An Antibody Fv on a Strand-and-Helix Face of a Smr/MutS Family Protein

The target is a Smr/MutS family protein from Myxococcia, and the sequence studied may be one domain of it. Smr domains are best known for acting on nucleic acids. The binder is an antibody Fv, a heavy-chain variable domain paired with a light-chain one. Both the structures and the verdicts on whether a change raises, lowers or preserves binding are computed, not measured. Residues are numbered sequentially along each chain shown.

Target sequence: MPPPAGGRAFVSPSKAAEPLLLEREANGLVLGKRPKAHRSILDALEDPRLEVDAKCDLHGHTAREAEREVLRFVRECQSRGKRWVLIIVGKGKHSAGGKPTLQSSVADALAKRAPARYVLAFRTAPRHLGGAGALVARLVDRL

Starting binder: VH: DVQLKQSGPGLVQPSQSLSITCTVSGFSLTDYEVHWVRQSPGKGLEWLGVIEHDGETYYNAAFISRLTISKDNSKSQVFFKMNSLQANDTGIYYCGRLSLLRFIDYWGQGTSVTVSS VL: DIQMTQTTSSLSASLGDRVTISCRASQDIYNRLNWYQQKPDGTVKLLIYYASNLYSGVPSRFSGSGSGTDYSLTISNLEQEDIATYFCQQDLRRSLTFGGGTKLEIK

The predicted pose of the binder on its target:
Amino acid sequence: MPPPAGGRAFVSPSKAAEPLLLEREANGLVLGKRPKAHRSILDALEDPRLEVDAKCDLHGHTAREAEREVLRFVRECQSRGKRWVLIIVGKGKHSAGGKPTLQSSVADALAKRAPARYVLAFRTAPRHLGGAGALVARLVDRL
Amino acid sequence: DVQLKQSGPGLVQPSQSLSITCTVSGFSLTDYEVHWVRQSPGKGLEWLGVIEHDGETYYNAAFISRLTISKDNSKSQVFFKMNSLQANDTGIYYCGRLSLLRFIDYWGQGTSVTVSS
Amino acid sequence: DIQMTQTTSSLSASLGDRVTISCRASQDIYNRLNWYQQKPDGTVKLLIYYASNLYSGVPSRFSGSGSGTDYSLTISNLEQEDIATYFCQQDLRRSLTFGGGTKLEIK
């Protein structure tokens, strides 16, 4: 249903003023977060019992396709009140130095200003959620 | 190009204060926390305290009465001051950046401190 | 606080040897354990994080293992440059505690 003029349909009430801080290792381990994301959120992203509310499969996408799709995914999930999401990127072996190509591209994309509006933190998924083949993210709460 | 460079005196008289400045580059102190660790002959590596991205400080209980950590974000400097030094405070003092992945990924070069009797 | 114990304070080995250094935590630390190398000149570098992940640029002859309260650092094919003191350190708590160190010497 389209919103009336001036109404709210899918607009997130949250804003991120800055890109996420991003760190990565050559082995493909990556973490992105808002500077003020609470340590408990980071601990939850590492929890071997973590369950996700939604998932998106991007393996086989080009980096540009994945960038557009991951923005759409986190925006839609956040607007629907999803808190924990999984982003499947697959294991890339084609880049120089052996790093996952799609995971690196999607991590960069998630940290940009537009997707950062919906994301508190993300990291390489724990083993039970796909490990190096996936990213897990905590989204901004719906107001 | 992340670096932590330490300055401060190497020789200190008993009961005097130790001041070390840790000047950082390649990252912002509003984004990362900085830890202080020392090594003494009798105790190996000993965590002393931390200043977090927002300026909150936490100290090892054994040092809380005489240790102050502060920073100036605009100058990219972290300040370490410890009062009432004694001979057993002789050692090497390090500042270190805690990575977002929770290890100390970059260490200062160390400040060798001798407390003469 | 979480106490970290390295019961072996010094260790002598020959070039080419395989050396294992042990570390015990006073409680489960859920693999939140890092290994550092301190060279004789005082330079400190990370070797292993999260119990078993090799840090970027560290030679593959270093490896970490363990879980719960018991962890190990292994150096295979010991080389002259491995003369150093090795420290374990937990990062489960904000108060980062270190083991007492194991000094490795080449005989």
């Amino acid at each position: 249903m389209p919103p009336p003029a001036g109404g709210r349909a899918f607009v997130s009430p949250s804003k991120a003023a800055e890109p996420l801080l991003l760190e990565r290792e050559a082995n493909g381990l990556v973490l992105g977060k808002r500077p003020k994301a609470h340590r408990s959120i980071l601990d939850a992203l590492e929890d071997p019992r973590l369950e996700v509310d939604a998932k998106c499969d991007l393996h086989g996408h080009t980096a540009r396709e994945a960038e557009r799709e991951v923005l759409r995914f986190v925006r839609e999930c956040q607007s629907r009140g999803k808190r924990w999401v999984l982003i499947i990127v697959g294991k890339g072996k084609h880049s120089a130095g052996g790093k996952p190509t799609l995971q690196s591209s999607v991590a960069d994309a998630l940290a940009k200003r537009a997707p950062a509006r919906y994301v508190l933190a993300f990291r390489t998924a724990p083993r039970h959620l796909g490990g190096a083949g996936a990213l897990v993210a905590r989204l901004v709460d719906r107001l | 190009d992340v670096q932590l460079k330490q300055s401060g005196p190497g020789l200190v008289q008993p009961s005097q204060s130790l001041s070390i400045t840790c000047t950082v580059s390649g990252f912002s102190l509003t984004d990362y926390e900085v830890h202080w660790v020392r090594q003494s002959p009798g105790k190996g590596l000993e965590w002393l305290g931390v200043i977090e991205h927002d300026g909150e400080t936490y100290y090892n209980a054994a040092f809380i009465s005489r240790l102050t950590i502060s920073k100036d974000n605009s100058k990219s400097q972290v300040f370490f001051k410890m009062n009432s030094l004694q001979a057993n405070d002789t050692g090497i003092y390090y500042c270190g950046r805690l990575s977002l992945l929770r290890f100390i990924d970059y260490w200062g070069q160390g400040t060798s401190v001798t407390v003469s009797s | 606080d979480i106490q970290m114990t390295q019961t072996t304070s010094s260790l002598s080995a020959s070039l080419g040897d395989r050396v294992t250094i042990s570390c015990r935590a006073s409680q489960d630390i859920y693999n939140r354990l890092n290994w550092y190398q301190q060279k004789p000149d005082g330079t400190v570098k990370l070797l292993i994080y999260y119990a078993s992940n090799l840090y970027s640029g560290v030679p593959s002859r270093f490896s970490g293992s363990g879980s719960g309260t018991d962890y190990s650092l292994t150096i295979s094919n010991l080389e002259q440059e491995d003369i150093a003191t090795y420290f374990c350190q937990q990062d489960l708590r904000r108060s980062l505690t270190f083991g007492g160190g194991t000094k490795l010497e080449i005989k």

The modelled site combines a strand region, running from the target's Leu21 to Lys33, with a helix that carries Arg39, Asp43 and Glu46. It is greasy in places and strongly charged in others. In the starting design, heavy-chain Leu100 and Leu101, in CDR-H3, cover the target's leucines, while heavy-chain Arg97 pairs with target Glu23. Heavy-chain Glu33 pairs with target Arg39, and light-chain Arg32 with target Glu46. This is the first working design.

The first mutant carries heavy-chain Phe103Tyr, in CDR-H3. After this replacement, the binder is predicted to bind much more loosely, and the working design stays. Phe103 only grazes target Glu25, and the mutant's placement on the target is unreliable, so the contacts explain little. The added polar hydroxyl may suit the loop's surroundings poorly.

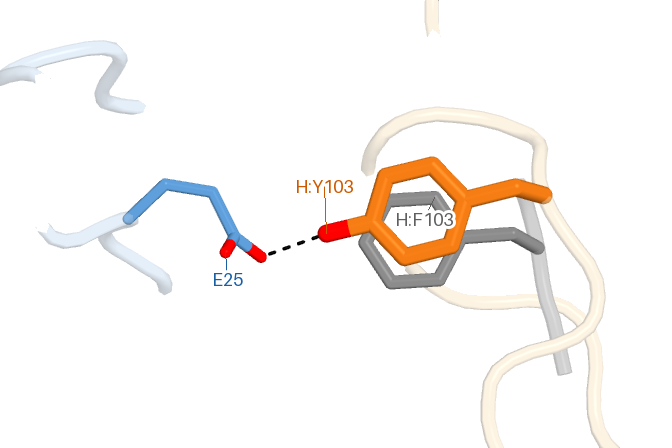
Heavy-chain Phe103Tyr near target Glu25, with the old side chain in gray, the new one in orange and the target's residue in blue. Dashes in these pictures mark polar contacts in a single prediction; the text counts only contacts that most of the models share.

The next mutant carries light-chain Tyr50Arg, in CDR-L2. In this binder, the replacement is predicted to leave binding about the same, so it is not carried forward. Tyr50 has no steady target contact, whereas Arg50 forms a salt bridge with target Glu46. Light-chain Tyr49 meanwhile loses its packing on target Glu25 and Leu29, a loss that may offset the new charge pairing.

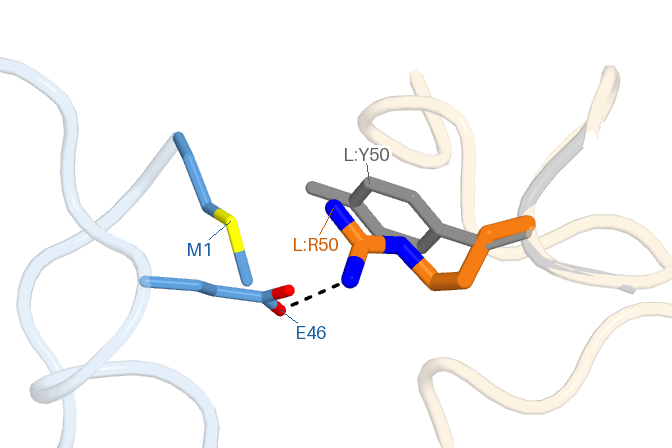
Light-chain Tyr50Arg near target Met1 and Glu46, with the old binder laid onto the new pose.

Heavy-chain Asp31Glu, in CDR-H1, keeps the negative charge and lengthens the side chain. The replacement appears, by prediction, to impair binding to the target, and the working design is kept. Asp31 packs on target Leu21; for Glu31 the model gives no dependable arrangement. The extra length may fit poorly here, but the contacts cannot confirm it.

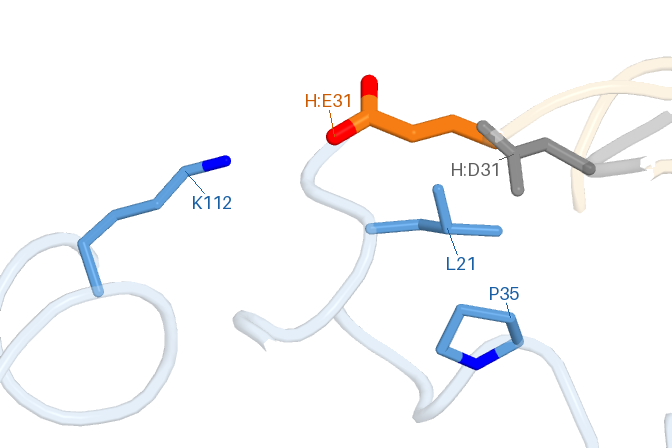
Heavy-chain Asp31Glu near target Leu21, Pro35 and Lys112.

Beside it in CDR-H1, the next mutant carries heavy-chain Tyr32Leu. The computed change seems to hurt badly, and Tyr32 remains. The tyrosine hydrogen-bonds to target Glu23, and leucine's nonpolar side chain cannot. That loss is a plausible reason in this version of the binder, though the mutant's own pose is too uncertain to read.

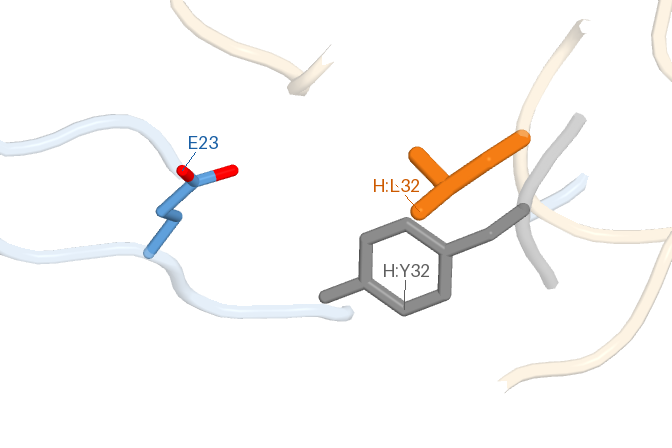
Heavy-chain Tyr32Leu near target Glu23.

Heavy-chain Leu98His places a polar ring in CDR-H3. After the replacement, the binder is predicted to bind far more loosely, and the working design is unchanged. Leu98 has only a slight contact with target Arg39, and the mutant has no trustworthy pose. Direct contacts therefore do not explain the size of the loss; histidine's greater polarity may disturb the loop itself.

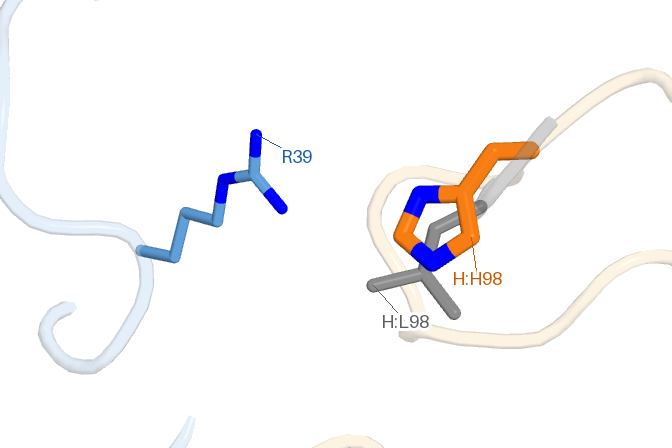
Heavy-chain Leu98His near target Arg39.

The next mutant combines three replacements: heavy-chain Asp31Glu, light-chain Tyr50Arg and light-chain Leu92Lys, the last in CDR-L3. In this binder, the set is predicted to improve binding, and all three are carried forward. Glu31 now packs on target Leu21 and Pro35, and Arg50 pairs with target Glu46 despite sitting near the like-charged target Arg123. Lys92, like Leu92, makes no steady target contact. Heavy-chain Arg97 loses its salt bridge with target Glu23. Against the starting design, Asp31Glu alone is predicted to hurt and Tyr50Arg alone to be neutral, so the gain may depend on the combination or on Leu92Lys, which is not isolated.

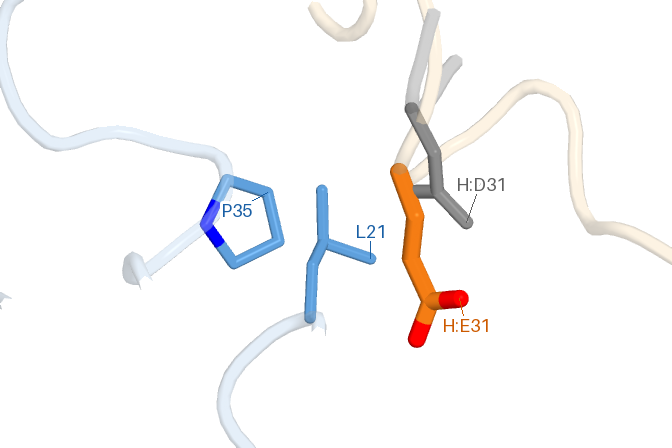
Heavy-chain Asp31Glu near target Leu21 and Pro35.

In CDR-H3, heavy-chain Leu101Arg exchanges a greasy side chain for a long, positively charged one. The replacement appears, in the model, to improve binding to the target, and it joins the working design. Leu101 packs on target Glu25 and Leu31; Arg101 packs on target Leu29 and Leu31. Heavy-chain Ser99 gains a hydrogen bond to target Glu23, while light-chain Arg32 loses its salt bridge with target Glu46. Arginine's long chain can probably still cover leucines while bringing positive charge to an acidic neighborhood.

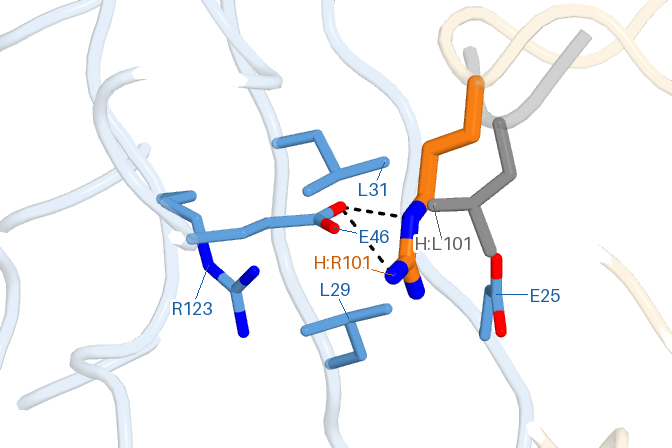
Heavy-chain Leu101Arg near target Glu25, Leu29, Leu31, Glu46 and Arg123, with the old binder laid onto the new pose.

Another triple mutant carries heavy-chain Glu56Gln in CDR-H2, heavy-chain Phe103Gly in CDR-H3 and light-chain Arg94Tyr in CDR-L3. The computed change seems to hurt severely, and none of the three is kept. Glu56 and Phe103 have no steady target contact beforehand, and Arg94 has only a marginal one with target Arg39. With no reliable mutant pose, the contacts neither explain the loss nor assign it to one replacement.

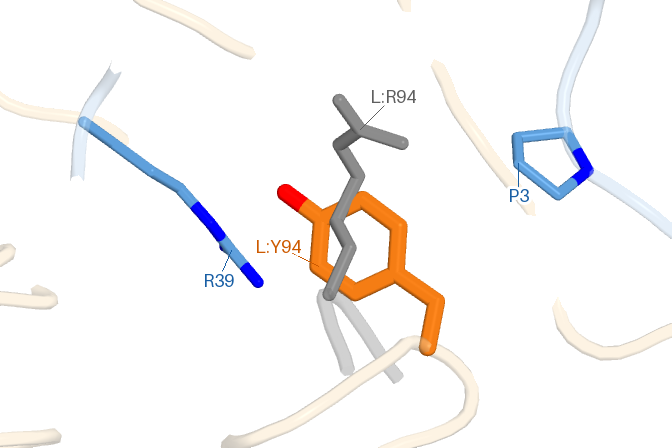
Light-chain Arg94Tyr near target Pro3 and Arg39, with the mutant laid onto the earlier pose.

The next mutant brings together heavy-chain Tyr58Leu in CDR-H2 with heavy-chain Ser99Lys and Leu100Tyr in CDR-H3. After these replacements, the binder is predicted to bind much more loosely, and the working design stands. Tyr58 has no steady target contact, but Ser99 hydrogen-bonds to target Glu23, and Leu100 packs on target Leu21, Glu23 and Leu31. Changing that contact-rich pair may account for the loss, though the three effects cannot be separated.

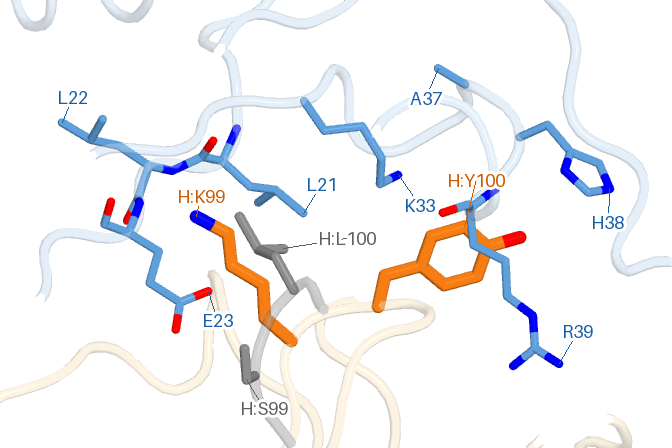
Heavy-chain Leu100Tyr and Ser99Lys near target Leu21, Leu22, Glu23, Lys33, Ala37, His38 and Arg39, with the mutant laid onto the earlier pose.

Heavy-chain Arg97Gly removes a whole charged side chain from CDR-H3. In this binder, the replacement is predicted to reduce binding greatly, and Arg97 is retained. At this stage Arg97 touches target Glu23 only lightly, so the contact alone does not explain so large a loss. Glycine also makes a loop more flexible, which may contribute.

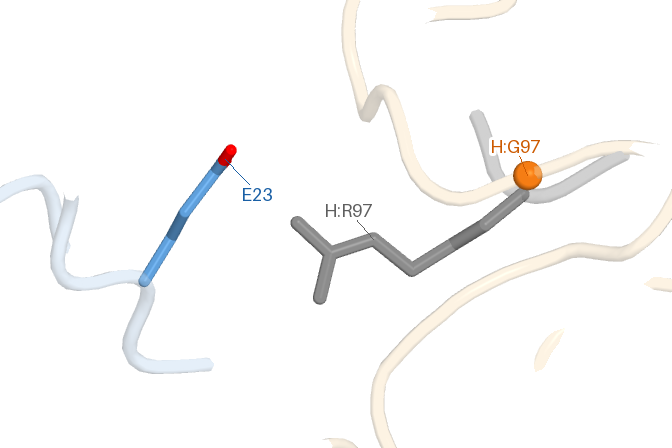
Heavy-chain Arg97Gly near target Glu23, with the mutant laid onto the earlier pose.

Heavy-chain Tyr32Leu now returns, in a binder that already carries Glu31 and Arg101 in the heavy chain and Arg50 and Lys92 in the light chain. The replacement appears, by prediction, to improve binding to the target, and it is carried forward. Tyr32 no longer hydrogen-bonds to target Glu23 but packs on it, and Leu32 does the same, so there is less for leucine to lose. The pose also shifts: Glu31 hydrogen-bonds to the backbone of target Leu22, heavy-chain His53 packs on target Leu21, and heavy-chain Arg102 gives up its salt bridge with target Asp43.

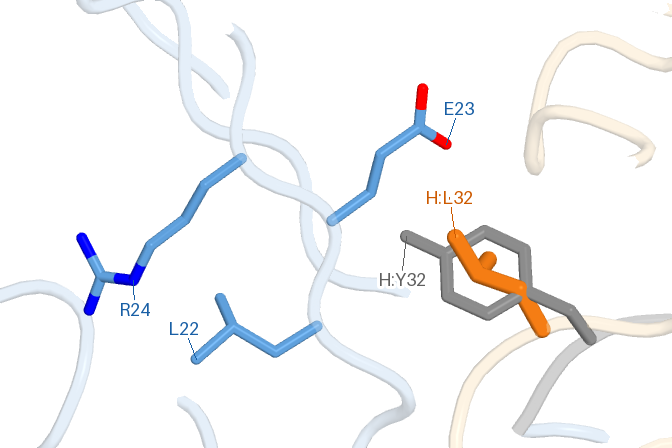
Heavy-chain Tyr32Leu near target Leu22, Glu23 and Arg24.

At heavy-chain position 97, the next mutant carries Arg97Asp, which reverses the charge. The computed change seems to hurt badly, and the arginine stays. In the shifted pose Arg97 forms a salt bridge with target Glu23. Aspartate would set negative against negative, a likely reason for the loss, although the mutant has no dependable pose.

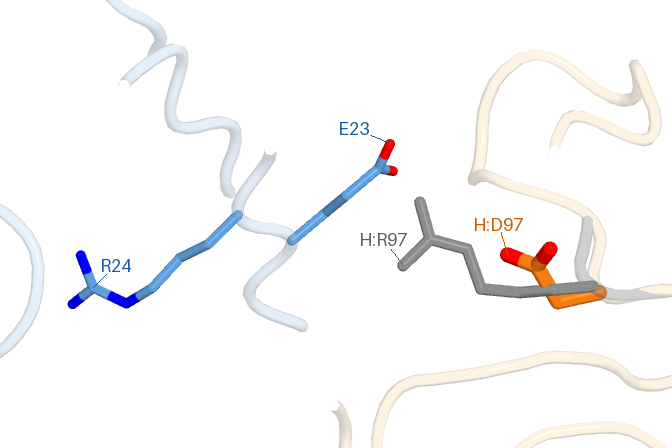
Heavy-chain Arg97Asp near target Glu23 and Arg24, with the mutant laid onto the earlier pose.

Three replacements come together in the next mutant: heavy-chain His53Arg in CDR-H2, heavy-chain Arg101His in CDR-H3 and light-chain Ser56Asn in CDR-L2. After them, the binder is predicted to bind far more loosely, and all three are dropped. Beforehand, His53 packs on target Leu21 and Pro35, Arg101 pairs with target Glu25 and Glu46, and Ser56 hydrogen-bonds to target Asn27. Histidine is shorter than arginine and often uncharged, so weaker pairing at position 101 is one possible cause, but the trial does not isolate it.

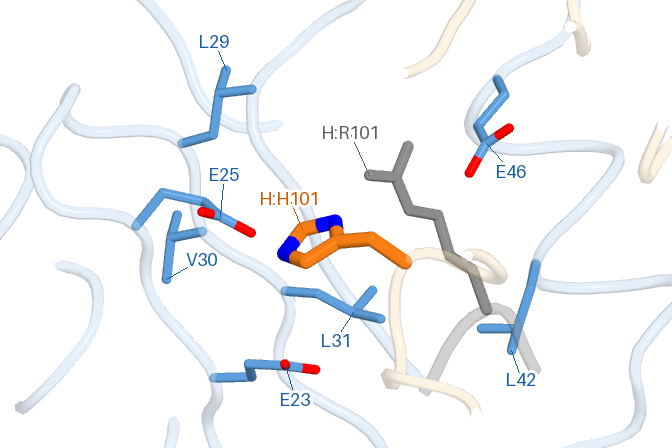
Heavy-chain Arg101His near target Glu23, Glu25, Leu29, Val30, Leu31, Leu42 and Glu46.

Light-chain Asp91Asn, in CDR-L3, swaps a negative side chain for a neutral one of similar size. In this binder, the replacement is predicted to improve binding, and it enters the working design. The backbone at position 91 hydrogen-bonds to target Arg39 before and after; Asn91 adds a further hydrogen bond to Arg39. Charge alone might favor aspartate beside an arginine, so the added bond is the likelier explanation. Light-chain Arg32 loses its salt bridge with target Asp43.

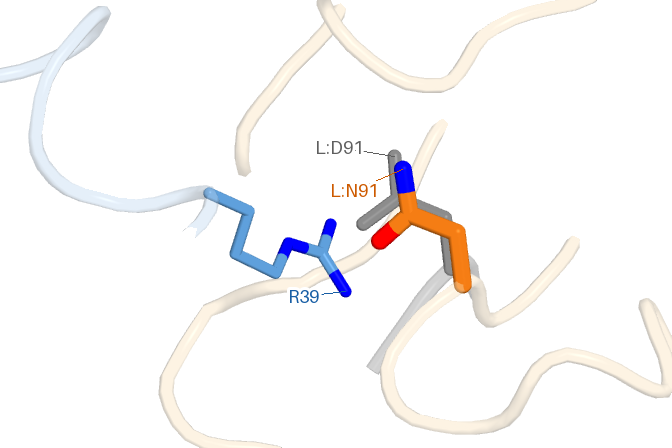
Light-chain Asp91Asn near target Arg39.

The same position then carries light-chain Asn91Ala, which trims the side chain to a methyl group. The replacement appears, in the model, to impair binding to the target, and Asn91 is kept. The backbone hydrogen bond to target Arg39 survives, but the additional one disappears. Light-chain Arg32 recovers its salt bridge with target Asp43, which evidently does not compensate in the prediction. Alanine's lack of a polar group is the probable weakness.

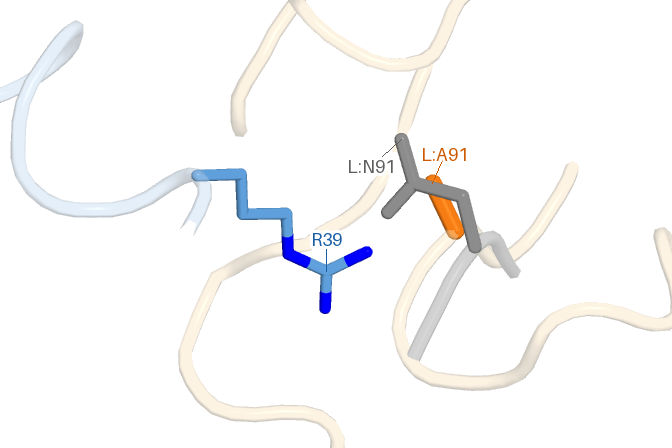
Light-chain Asn91Ala near target Arg39.

Heavy-chain Leu100Asn puts a polar side chain at a greasy position in CDR-H3. The computed change seems to hurt severely, and Leu100 remains. The leucine packs on target Leu21, Glu23 and Leu31, and its backbone hydrogen-bonds to Glu23. Asparagine is less suited to covering leucines, a reasonable inference for the loss, though no reliable mutant pose shows what replaces these contacts.

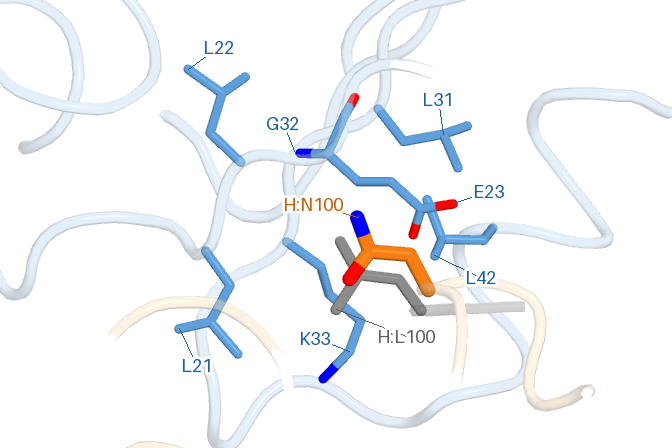
Heavy-chain Leu100Asn near target Leu21, Leu22, Glu23, Leu31, Gly32, Lys33 and Leu42, with the mutant laid onto the earlier pose.

Light-chain Asn91Leu puts a bulkier, nonpolar side chain at position 91. After the replacement, the binder is predicted to bind much more loosely, and the working design keeps asparagine. Both kinds of hydrogen bond to target Arg39 vanish, leaving only a faint contact. Leucine cannot offer a polar side-chain partner, and its bulk may also disturb the backbone contact.

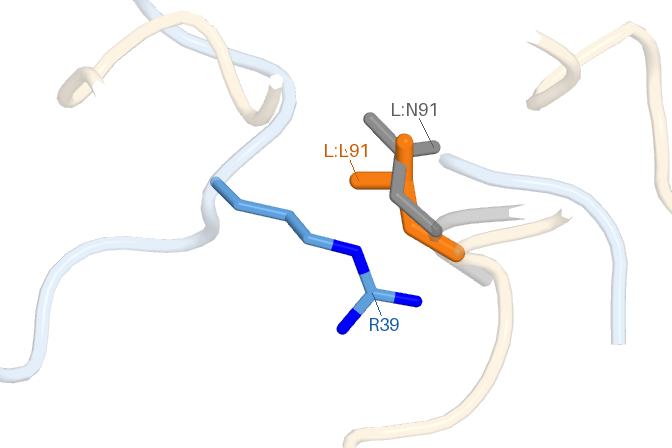
Light-chain Asn91Leu near target Arg39.

The best design is therefore the one completed by light-chain Asp91Asn. It also carries Asp31Glu, Tyr32Leu and Leu101Arg in the heavy chain, and Tyr50Arg and Leu92Lys in the light chain. It is predicted to bind far better than the starting design, with a confidently modelled interface.

Final binder: VH: DVQLKQSGPGLVQPSQSLSITCTVSGFSLTELEVHWVRQSPGKGLEWLGVIEHDGETYYNAAFISRLTISKDNSKSQVFFKMNSLQANDTGIYYCGRLSLRRFIDYWGQGTSVTVSS VL: DIQMTQTTSSLSASLGDRVTISCRASQDIYNRLNWYQQKPDGTVKLLIYRASNLYSGVPSRFSGSGSGTDYSLTISNLEQEDIATYFCQQNKRRSLTFGGGTKLEIK

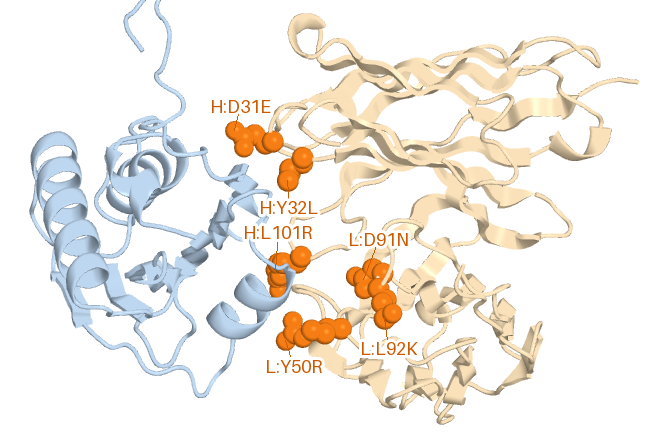
The whole final complex, with the target in pale blue, the binder in pale orange and the side chains that differ from the start as orange spheres.

What this target wants, so far as the predictions show, is a greasy contact framed by well-placed charge. Heavy-chain position 100 favors leucine against the target's Leu21 and Leu31; asparagine is predicted to fail there, and tyrosine fares badly only as part of a triple mutant. Position 97 favors arginine facing target Glu23, and both removing and reversing its charge are costly in the model. Position 101 favors arginine over leucine, near target Glu25 and Glu46; histidine's part in a poor triple mutant remains unresolved.

In the heavy chain's CDR-H1, the advice depends on context. Glu31 is predicted to hurt alone in the starting design but belongs to a better combination, and in the final model it pairs with target Lys112. Leu32 is favored only after the surrounding changes. In the light chain, position 91 favors a small polar asparagine that hydrogen-bonds to target Arg39, over aspartate, alanine or leucine. Arg50 pairs with target Asp43 and Glu46 in the final model, but its separate benefit is unproven, as is that of Lys92.

The predictions also advise against disturbing heavy-chain Leu98 and Phe103 with the polar replacements tried, histidine and tyrosine, even though neither residue touches the target much. More broadly, they favor keeping negative charge away from target Glu23, preserving the leucine contact, and retesting a rejected replacement once its surroundings have changed.